User: The target is a PH domain-containing protein from Hyphomicrobiales.

Target sequence: MSVRPGTERKVPEEQKMDLLERLGALHHALQLGATVEDTQAWMQALVAIRREVEADPASDRYDRETVDVMERKIAELVSEIVAGKAEPDFKPARTWVAALGAAVHRRRSAAAGNGGESGTKLN

Starting antibody Fv, with heavy chain (HC) and light chain (LC) each numbered sequentially: VH: EVQLVQSGAEVKKPGASVKVSCKASGYTFTKYAIHWVRQAPGQGLEWIGYIRPYDGVTTYRRKFQGRVTMTADTSTSTVYMELSSLRSEDTAVYYCARDNYEFGPLGVFAYWGQGTLVTVSS VL: DVQVTQSPSSLSASVGDRVTITCRSSQSISLGIDVNFLSWYLHKPGKAPQLLIYEDDDRASGVPDRFSGSGSGTDFTLTISSLQPEDFATYYCQQSNGLPVTFGQGTKVEIK

Folding the sequences together gives this model.
Amino acid sequence: MSVRPGTERKVPEEQKMDLLERLGALHHALQLGATVEDTQAWMQALVAIRREVEADPASDRYDRETVDVMERKIAELVSEIVAGKAEPDFKPARTWVAALGAAVHRRRSAAAGNGGESGTKLN
Amino acid sequence: EVQLVQSGAEVKKPGASVKVSCKASGYTFTKYAIHWVRQAPGQGLEWIGYIRPYDGVTTYRRKFQGRVTMTADTSTSTVYMELSSLRSEDTAVYYCARDNYEFGPLGVFAYWGQGTLVTVSS
Amino acid sequence: DVQVTQSPSSLSASVGDRVTITCRSSQSISLGIDVNFLSWYLHKPGKAPQLLIYEDDDRASGVPDRFSGSGSGTDFTLTISSLQPEDFATYYCQQSNGLPVTFGQGTKVEIK
């Protein structure tokens, strides 16, 4: 019985990848040594990520704005790589991929565990 | 070189409003969110919300919704925070702080105003 | 909302001591991205808070290397390797893995 956790039981393997898994894979891929050819995969990942954020009913304006910034920072990195910059700066792109992952994770935890009044008892 | 300079201390009665200013310099004002954080006597730091100056978008912590309004004046590079229906527990030092990250708030603050004491007493 | 809890609430130490303050967040990213947006601040009476550490272990500009951050998942530490007289203050951890931004309760470090 070869069932992976959660998201992969009812769809083709590639279509089963969860949003947080996509963000993790993208974050890992954004590293020194990446080539122009690698950037095509990143751009495909960005399309999938935005689609999933926009389809998620728990997503809010902050999540969508975070996608906007992440896309901008990855586009800036792609420009550096295509231009042949010797030391492309991966940090802004990696930071904003991680920021989106954090926002999505926090949003899903709130929707699943605390559907009621959240933050009102915060000290 | 980045500087945030706040307006002076205020004394208010319960039920009044206060408007604190935060004038920014040394950077491109419209590129970074300004957050507000307060500290009541004997208490820790409490985040209130932020404003994004280039389009005026705001987000407020739920406990302040309905009582707080943040505005930005790009011609003077100044952000304002107005807190209404003041209570004694609103007595605090109010800080403005610039987000470190361009365009979107991530809530990391290397640059702070000097603080503005707001005292609410009868 | 993500909560962060600091310990201890206060401590007393001598100049030269190694000091460790801990912070635990209620949530983290677990799926191949083991990063919390966790920052540490120093706060002295009458002054604005000062950023020490951001993105878990990055030292802010101008902060001495006796300050270091480390952590995994939901558990983070601030270490002052050799306490100096100017280090007495209240220290706050702060998370921003999304909104609202939340701060720990603070740890007051008193110098003997």
């Amino acid at each position: 019985m070869s069932v992976r956790p959660g998201t992969e039981r009812k769809v083709p393997e590639e279509q089963k990848m969860d949003l947080l898994e996509r963000l993790g894979a993208l974050h890992h891929a954004l590293q020194l040594g990446a080539t122009v050819e690698d950037t095509q995969a990143w751009m495909q990942a960005l399309v999938a990520i935005r689609r999933e954020v926009e389809a998620d009913p728990a997503s809010d304006r902050y999540d969508r704005e975070t996608v906007d910034v992440m896309e901008r920072k990855i586009a800036e990195l792609v420009s550096e790589i295509v231009a042949g910059k010797a030391e492309p700066d991966f940090k802004p792109a990696r930071t904003w991929v991680a920021a989106l992952g954090a926002a999505v994770h926090r949003r899903r935890s709130a929707a699943a565990g605390n559907g009621g009044e959240s933050g009102t008892k915060l000290n | 070189e980045v500087q945030l300079v706040q307006s002076g201390a205020e004394v208010k009665k319960p039920g009044a409003s206060v408007k604190v200013s935060c004038k920014a310099s040394g950077y491109t004002f419209t590129k970074y969110a300004i957050h507000w954080v307060r500290q009541a006597p004997g208490q820790g730091l409490e985040w209130i919300g932020y404003i994004r100056p280039y389009d005026g978008v705001t987000t407020y912590r739920r406990k302040f919704q309905g009582r707080v309004t943040m505005t930005a004046d790009t011609s003077t590079s100044t952000v304002y925070m107005e807190l209404s229906s003041l209570r004694s527990e609103d007595t605090a030092v109010y800080y403005c702080a610039r987000d470190n990250y361009e365009f979107g708030p991530l809530g990391v603050f290397a640059y702070w105003g000097q603080g503005t004491l707001v005292t609410v007493s009868s | 909302d993500v909560q962060v809890t600091q310990s201890p609430s206060s401590l007393s130490a001598s100049v030269g001591d190694r000091v460790t303050i801990t912070c635990r967040s209620s949530q983290s990213i677990s799926l191949g991205i083991d990063v919390n947006f966790l920052s540490w601040y120093l706060h002295k009476p009458g002054k604005a808070p000062q950023l020490l550490i951001y993105e878990d272990d990055d030292r802010a500009s101008g902060v001495p290397d006796r300050f270091s951050g480390s952590g995994s998942g939901t558990d983070f530490t601030l270490t002052i390797s050799s306490l100096q007289p100017e280090d007495f203050a209240t220290y706050y951890c702060q998370q921003s893995n999304g909104l609202p931004v939340t701060f720990g309760q603070g740890t007051k470090v008193e110098i003997k």

None of these binders has been made or assayed, so all structures and binding effects are predictions.

What does LC E55N do?

Model: It is expected to reduce affinity sharply. LC E55, in CDR-L2, forms a salt bridge with target K91, and asparagine lacks the charge to keep it. That loss is a plausible cause, though the mutant cannot be placed reliably on the target. The starting design remains the baseline.

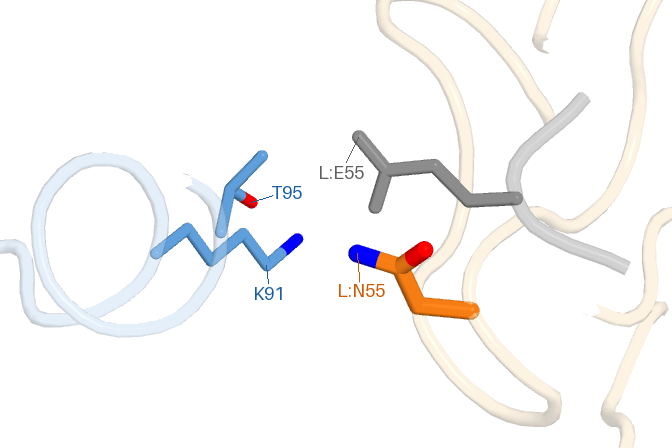
LC E55N beside target K91 and T95, with the old side chain gray, the new one orange and target residues blue. Only one of the repeated predictions is pictured each time, with dashes for its possible hydrogen bonds; a bond that most other predictions lack is treated as absent in the text.

User: What about LC L31Y with LC I33F?

Model: Predicted binding is much stronger, and this mutant becomes the baseline. In CDR-L1, LC L31 only grazes target L20, whereas tyrosine lies against target A102 and H105. LC F33 keeps isoleucine's contacts with target L23, H27 and A98, adds G24 and G101, and makes a backbone hydrogen bond to H27.

The rings probably cover this helical surface better, since its glycines and alanines leave room for large side chains. CDR-H3 contacts also rearrange, and neither mutation can be credited alone.

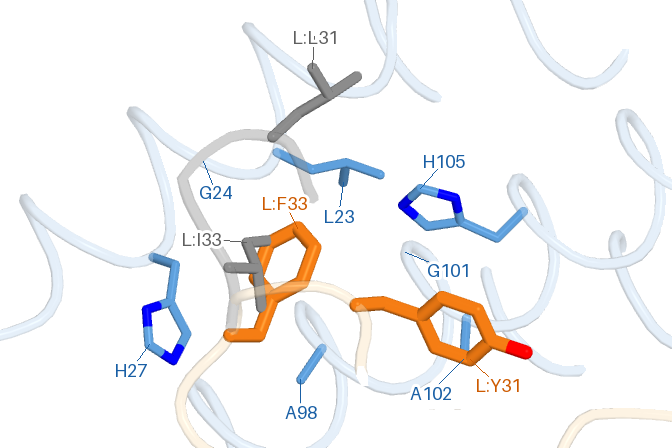
LC L31Y and I33F with target L23, G24, H27, A98, G101, A102 and H105.

User: How does HC E102D fare?

Model: Predicted binding is essentially unchanged, so the baseline keeps glutamate. HC E102, in CDR-H3, lightly brushes target K73 and P92, and the shorter aspartate brushes only K73. With the charge preserved and so little contact, length seems to matter little.

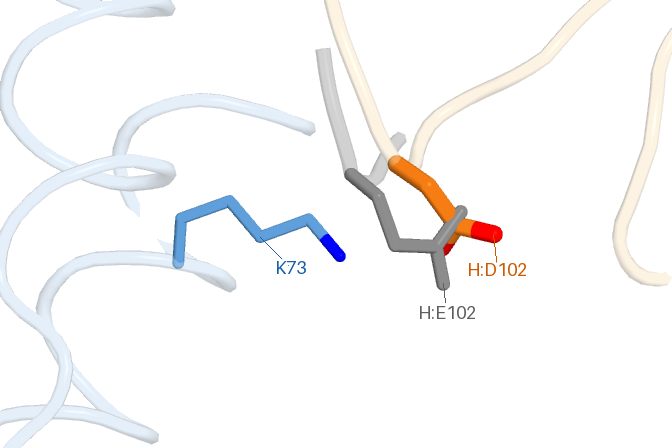
HC E102D next to target K73.

User: And HC Y101V together with LC S96F?

Model: This mutant is predicted to bind far worse and is dropped. HC Y101 in CDR-H3 makes backbone hydrogen bonds to target K73 and W96, while valine simply rests against W96. In CDR-L3, LC S96F likewise exchanges a backbone hydrogen bond to target Y62 for packing. HC L106 also loses its contact with target Y62. Either size change could disturb how the loops sit.

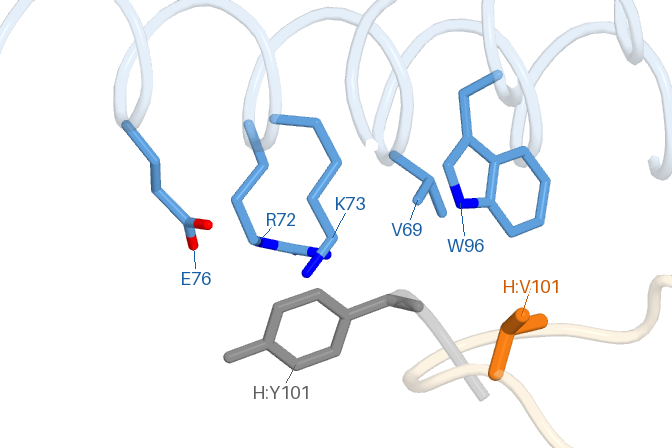
HC Y101V among target V69, R72, K73, E76 and W96.

User: What happens with LC F33D?

Model: It is expected to hurt badly, so phenylalanine stays. Aspartate makes no lasting contact where the ring covers target L23, G24, H27, A98 and G101. The binder shifts, with LC Y31 leaving target H105 for part of the vacated patch. A short, charged side chain is costly to bury and probably suits this largely nonpolar surface poorly.

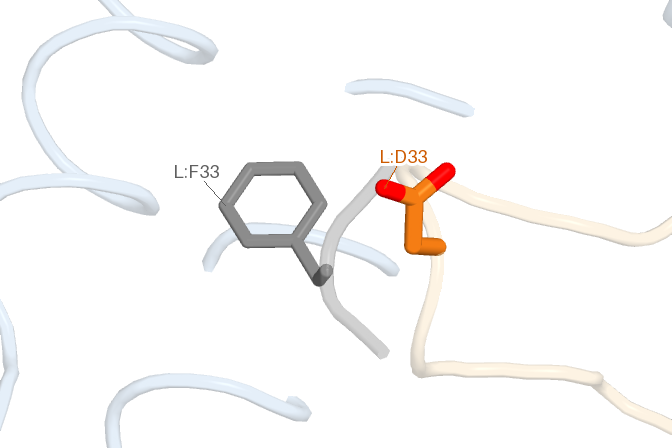
LC F33D, with the earlier binder superimposed on the mutant's pose.

User: What about HC L106N plus LC G98W?

Model: Predicted binding is much weaker, and neither mutation is kept. HC L106 in CDR-H3 sits against target Y62, E65 and W96, while LC G98 in CDR-L3 skims target Y62 and R106. The mutant has no dependable modelled arrangement. Asparagine may weaken the hydrophobic packing, or tryptophan may crowd a spot suited to glycine.

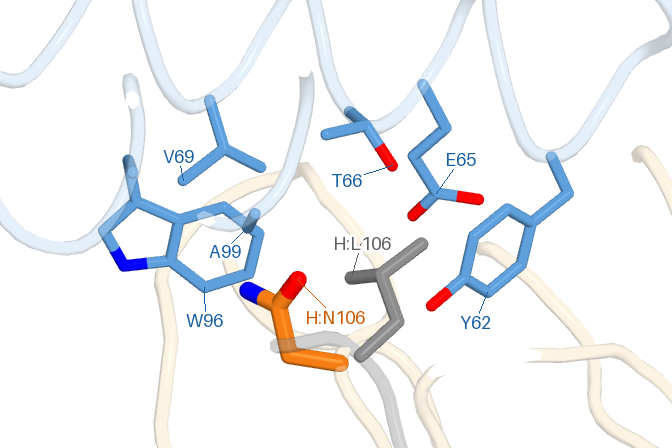
HC L106N overlaid on the baseline pose, with target Y62, E65, T66, V69, W96 and A99.

User: What do HC K31S and HC A33S do together?

Model: They are expected to enhance affinity, and both join the baseline. Neither original CDR-H1 residue contacts the target consistently. Afterwards, HC S31 just reaches target R72, and HC S33 just reaches target E65. Removing a lysine near an arginine might ease repulsion, but such faint contacts do not really explain the gain.

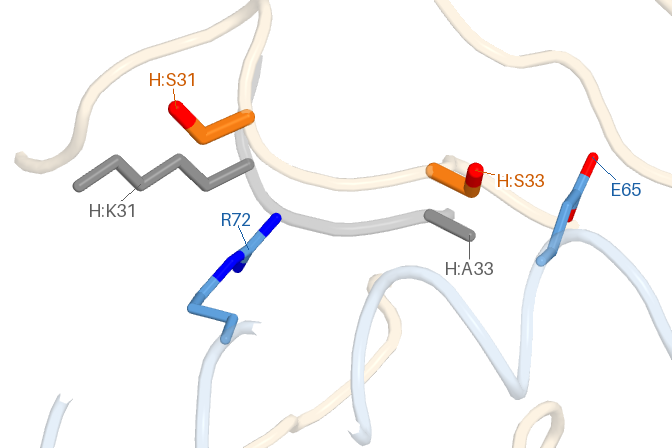
HC K31S and A33S near target E65 and R72.

User: And HC E102Y with LC G98V?

Model: The pair is expected to reduce affinity greatly, so the baseline stands. HC E102 has only glancing contact with target K73 and P92, as does LC G98 with target Y62 and R106. Where the replacements sit is uncertain, leaving the cause open. Losing the negative charge near K73 could matter, as could putting a branched side chain where the loop has a flexible glycine.

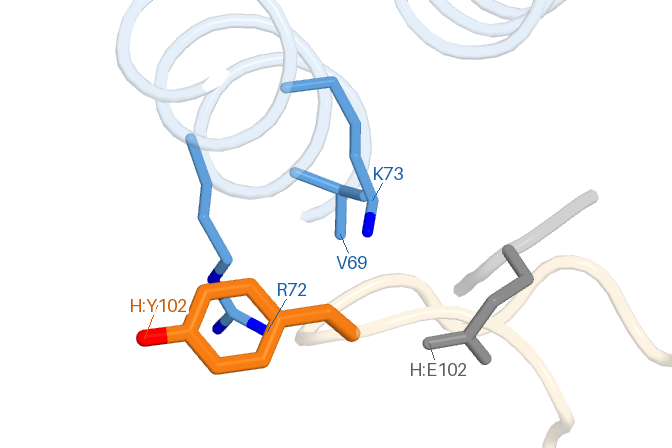
HC E102Y overlaid on the baseline pose, with target V69, R72 and K73.

User: How about HC R52N?

Model: This mutant is predicted to bind better and becomes the baseline. In CDR-H2, arginine's packing and salt bridge with target E65 give way to a hydrogen bond from asparagine to the same residue.

Elsewhere, HC Y32 gains a hydrogen bond to target R72, and salt bridges form from HC D55 to target R61 and from HC E102 to target K73. Backbone hydrogen bonds from HC Y101 to target K73 and from LC S96 to target Y62 disappear. The smaller residue may let its neighbors settle more favorably overall.

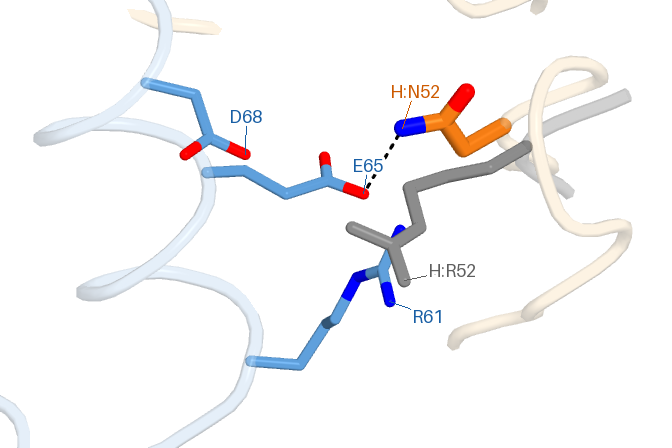
HC R52N with target R61, E65 and D68.

User: What comes of HC S33R plus LC F37M?

Model: Predicted binding is far weaker, and both are discarded. HC S33 lies at the edge of target E65, while LC F37 in CDR-L1 spreads over target T95, A98, A99 and A102. No trustworthy complex emerges for the mutant. Arginine may be too bulky despite the nearby acid, or flexible methionine may be a poor substitute for the flat ring.

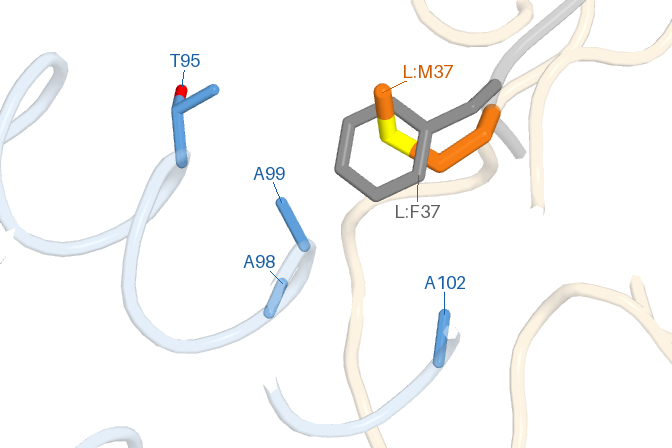
LC F37M with target T95, A98, A99 and A102.

User: What about HC E102W with LC F33S?

Model: This combination is expected to hurt severely and is not carried forward. Tryptophan cannot keep the salt bridge from HC E102 to target K73, although it removes a negative charge near target E76 and D89. Serine lacks the ring with which LC F33 spans target L23, G24, H27, A98 and G101. The new contacts cannot be modelled reliably. Given LC F33D, losing the ring is a likely contributor, but the two effects are not separated.

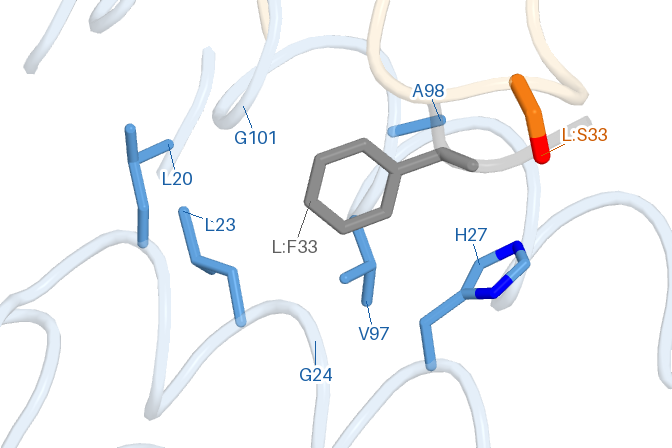
LC F33S overlaid on the baseline pose, with target L20, L23, G24, H27, V97, A98 and G101.

User: How do LC N97Y and LC L99V fare?

Model: The mutant is predicted to bind much worse, leaving the baseline as it is. In CDR-L3, tyrosine keeps asparagine's backbone hydrogen bond to target R106 and adds packing against A102 and R106. Valine, like leucine, touches target Y62.

These local contacts do not explain the drop. The cost may lie in the heavy chain, where HC Y32, N52 and E102 lose their bonds to target R72, E65 and K73, respectively, although other contacts with E65 form.

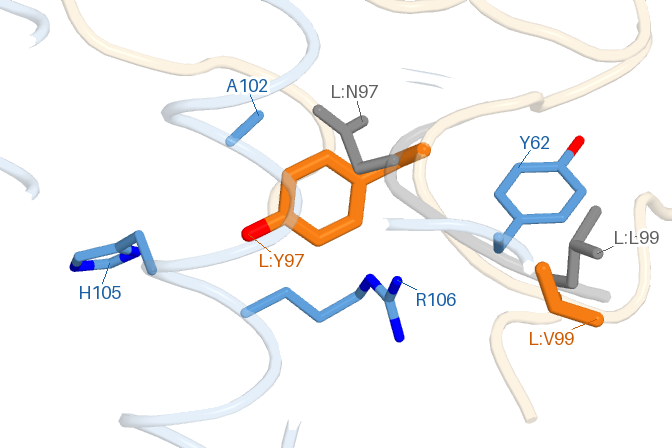
LC N97Y and L99V with target Y62, A102, H105 and R106.

User: What does LC E55R do?

Model: It is expected to reduce affinity, so glutamate stays. Arginine preserves the packing and hydrogen bond with target T95, but the salt bridge to target K91 becomes a close pairing of positive charges. Together with LC E55N, this suggests that the negative charge is what matters here.

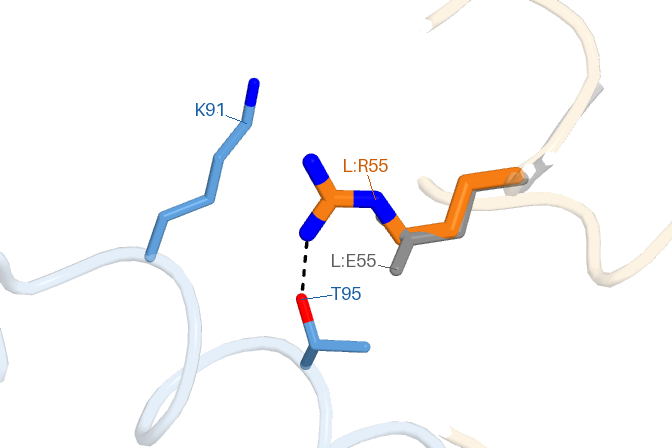
LC E55R beside target K91 and T95.

User: And LC Y31L with LC F33I?

Model: Predicted binding is much weaker with these starting residues restored, and the baseline keeps both rings. Leucine holds on to target A102 but loses H105. Isoleucine touches only target H27, giving up L23, G24, A98, G101 and the backbone hydrogen bond. The broad aromatic coverage appears to remain important after the heavy-chain mutations.

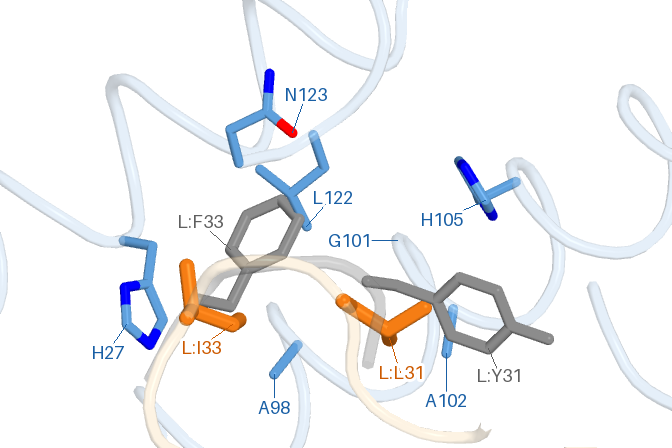
LC Y31L and F33I with target residues including H27, A98, G101, A102 and H105.

User: What happens with HC L106P?

Model: It is predicted to bind far worse, so leucine is retained. Proline keeps leucine's contacts with target Y62 and W96 and adds A99, so lost packing at this position is not an evident cause. Its rigid backbone may instead reshape CDR-H3. HC S31, Y32 and Y101 all lose contacts with target R72, and new ones with target Y62, K73 and W96 apparently fail to compensate.

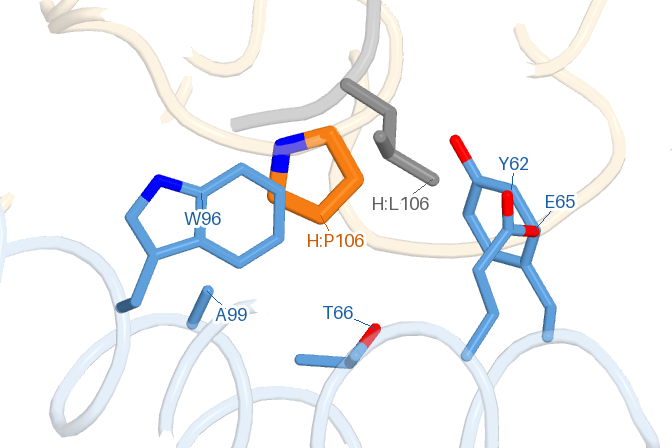
HC L106P with target Y62, E65, T66, W96 and A99.

User: Which design is best overall, and what does this target want from a binder?

Model: The best carries HC K31S, A33S and R52N with LC L31Y and I33F. It is predicted to bind far better than the start, and its interface is modelled with confidence.

Final sequences: VH: EVQLVQSGAEVKKPGASVKVSCKASGYTFTSYSIHWVRQAPGQGLEWIGYINPYDGVTTYRRKFQGRVTMTADTSTSTVYMELSSLRSEDTAVYYCARDNYEFGPLGVFAYWGQGTLVTVSS VL: DVQVTQSPSSLSASVGDRVTITCRSSQSISYGFDVNFLSWYLHKPGKAPQLLIYEDDDRASGVPDRFSGSGSGTDFTLTISSLQPEDFATYYCQQSNGLPVTFGQGTKVEIK

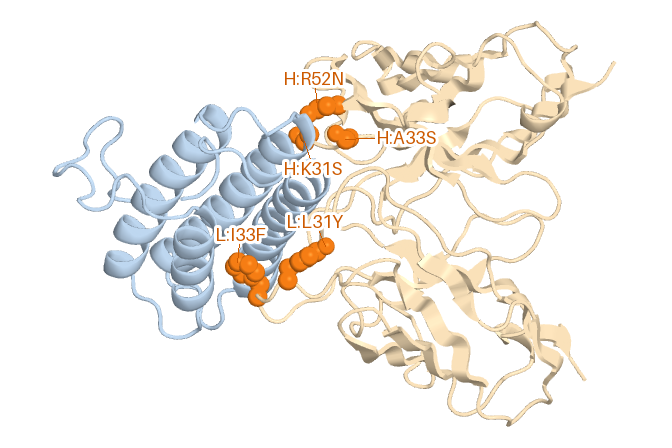
The whole final complex, with the target pale blue, the binder pale orange and side chains that differ from the start as orange spheres.

The predictions favor aromatic residues in CDR-L1: LC F33 across target L23, G24, H27, A98 and G101, LC Y31 against target A102 and H105, and LC F37 along target T95 to A102. Only LC F33 has support from a single mutation. They also favor an acid at LC 55, which joins LC D58 in pairing with target K91.

On the heavy chain, they favor asparagine over arginine at HC 52, facing target E65, and the serine pair at HC 31 and 33. HC Y101 and L106 pack around target W96, while HC D55 and E102 pair with target R61 and K73. Aspartate also seems acceptable at HC 102, though it is compared only before HC R52N.

The predictions argue against small polar or charged residues at LC 33, loss of the negative charge at LC 55, and proline at HC 106. Enlarging LC S96, N97 or G98 also looks risky, though that evidence comes entirely from paired mutations.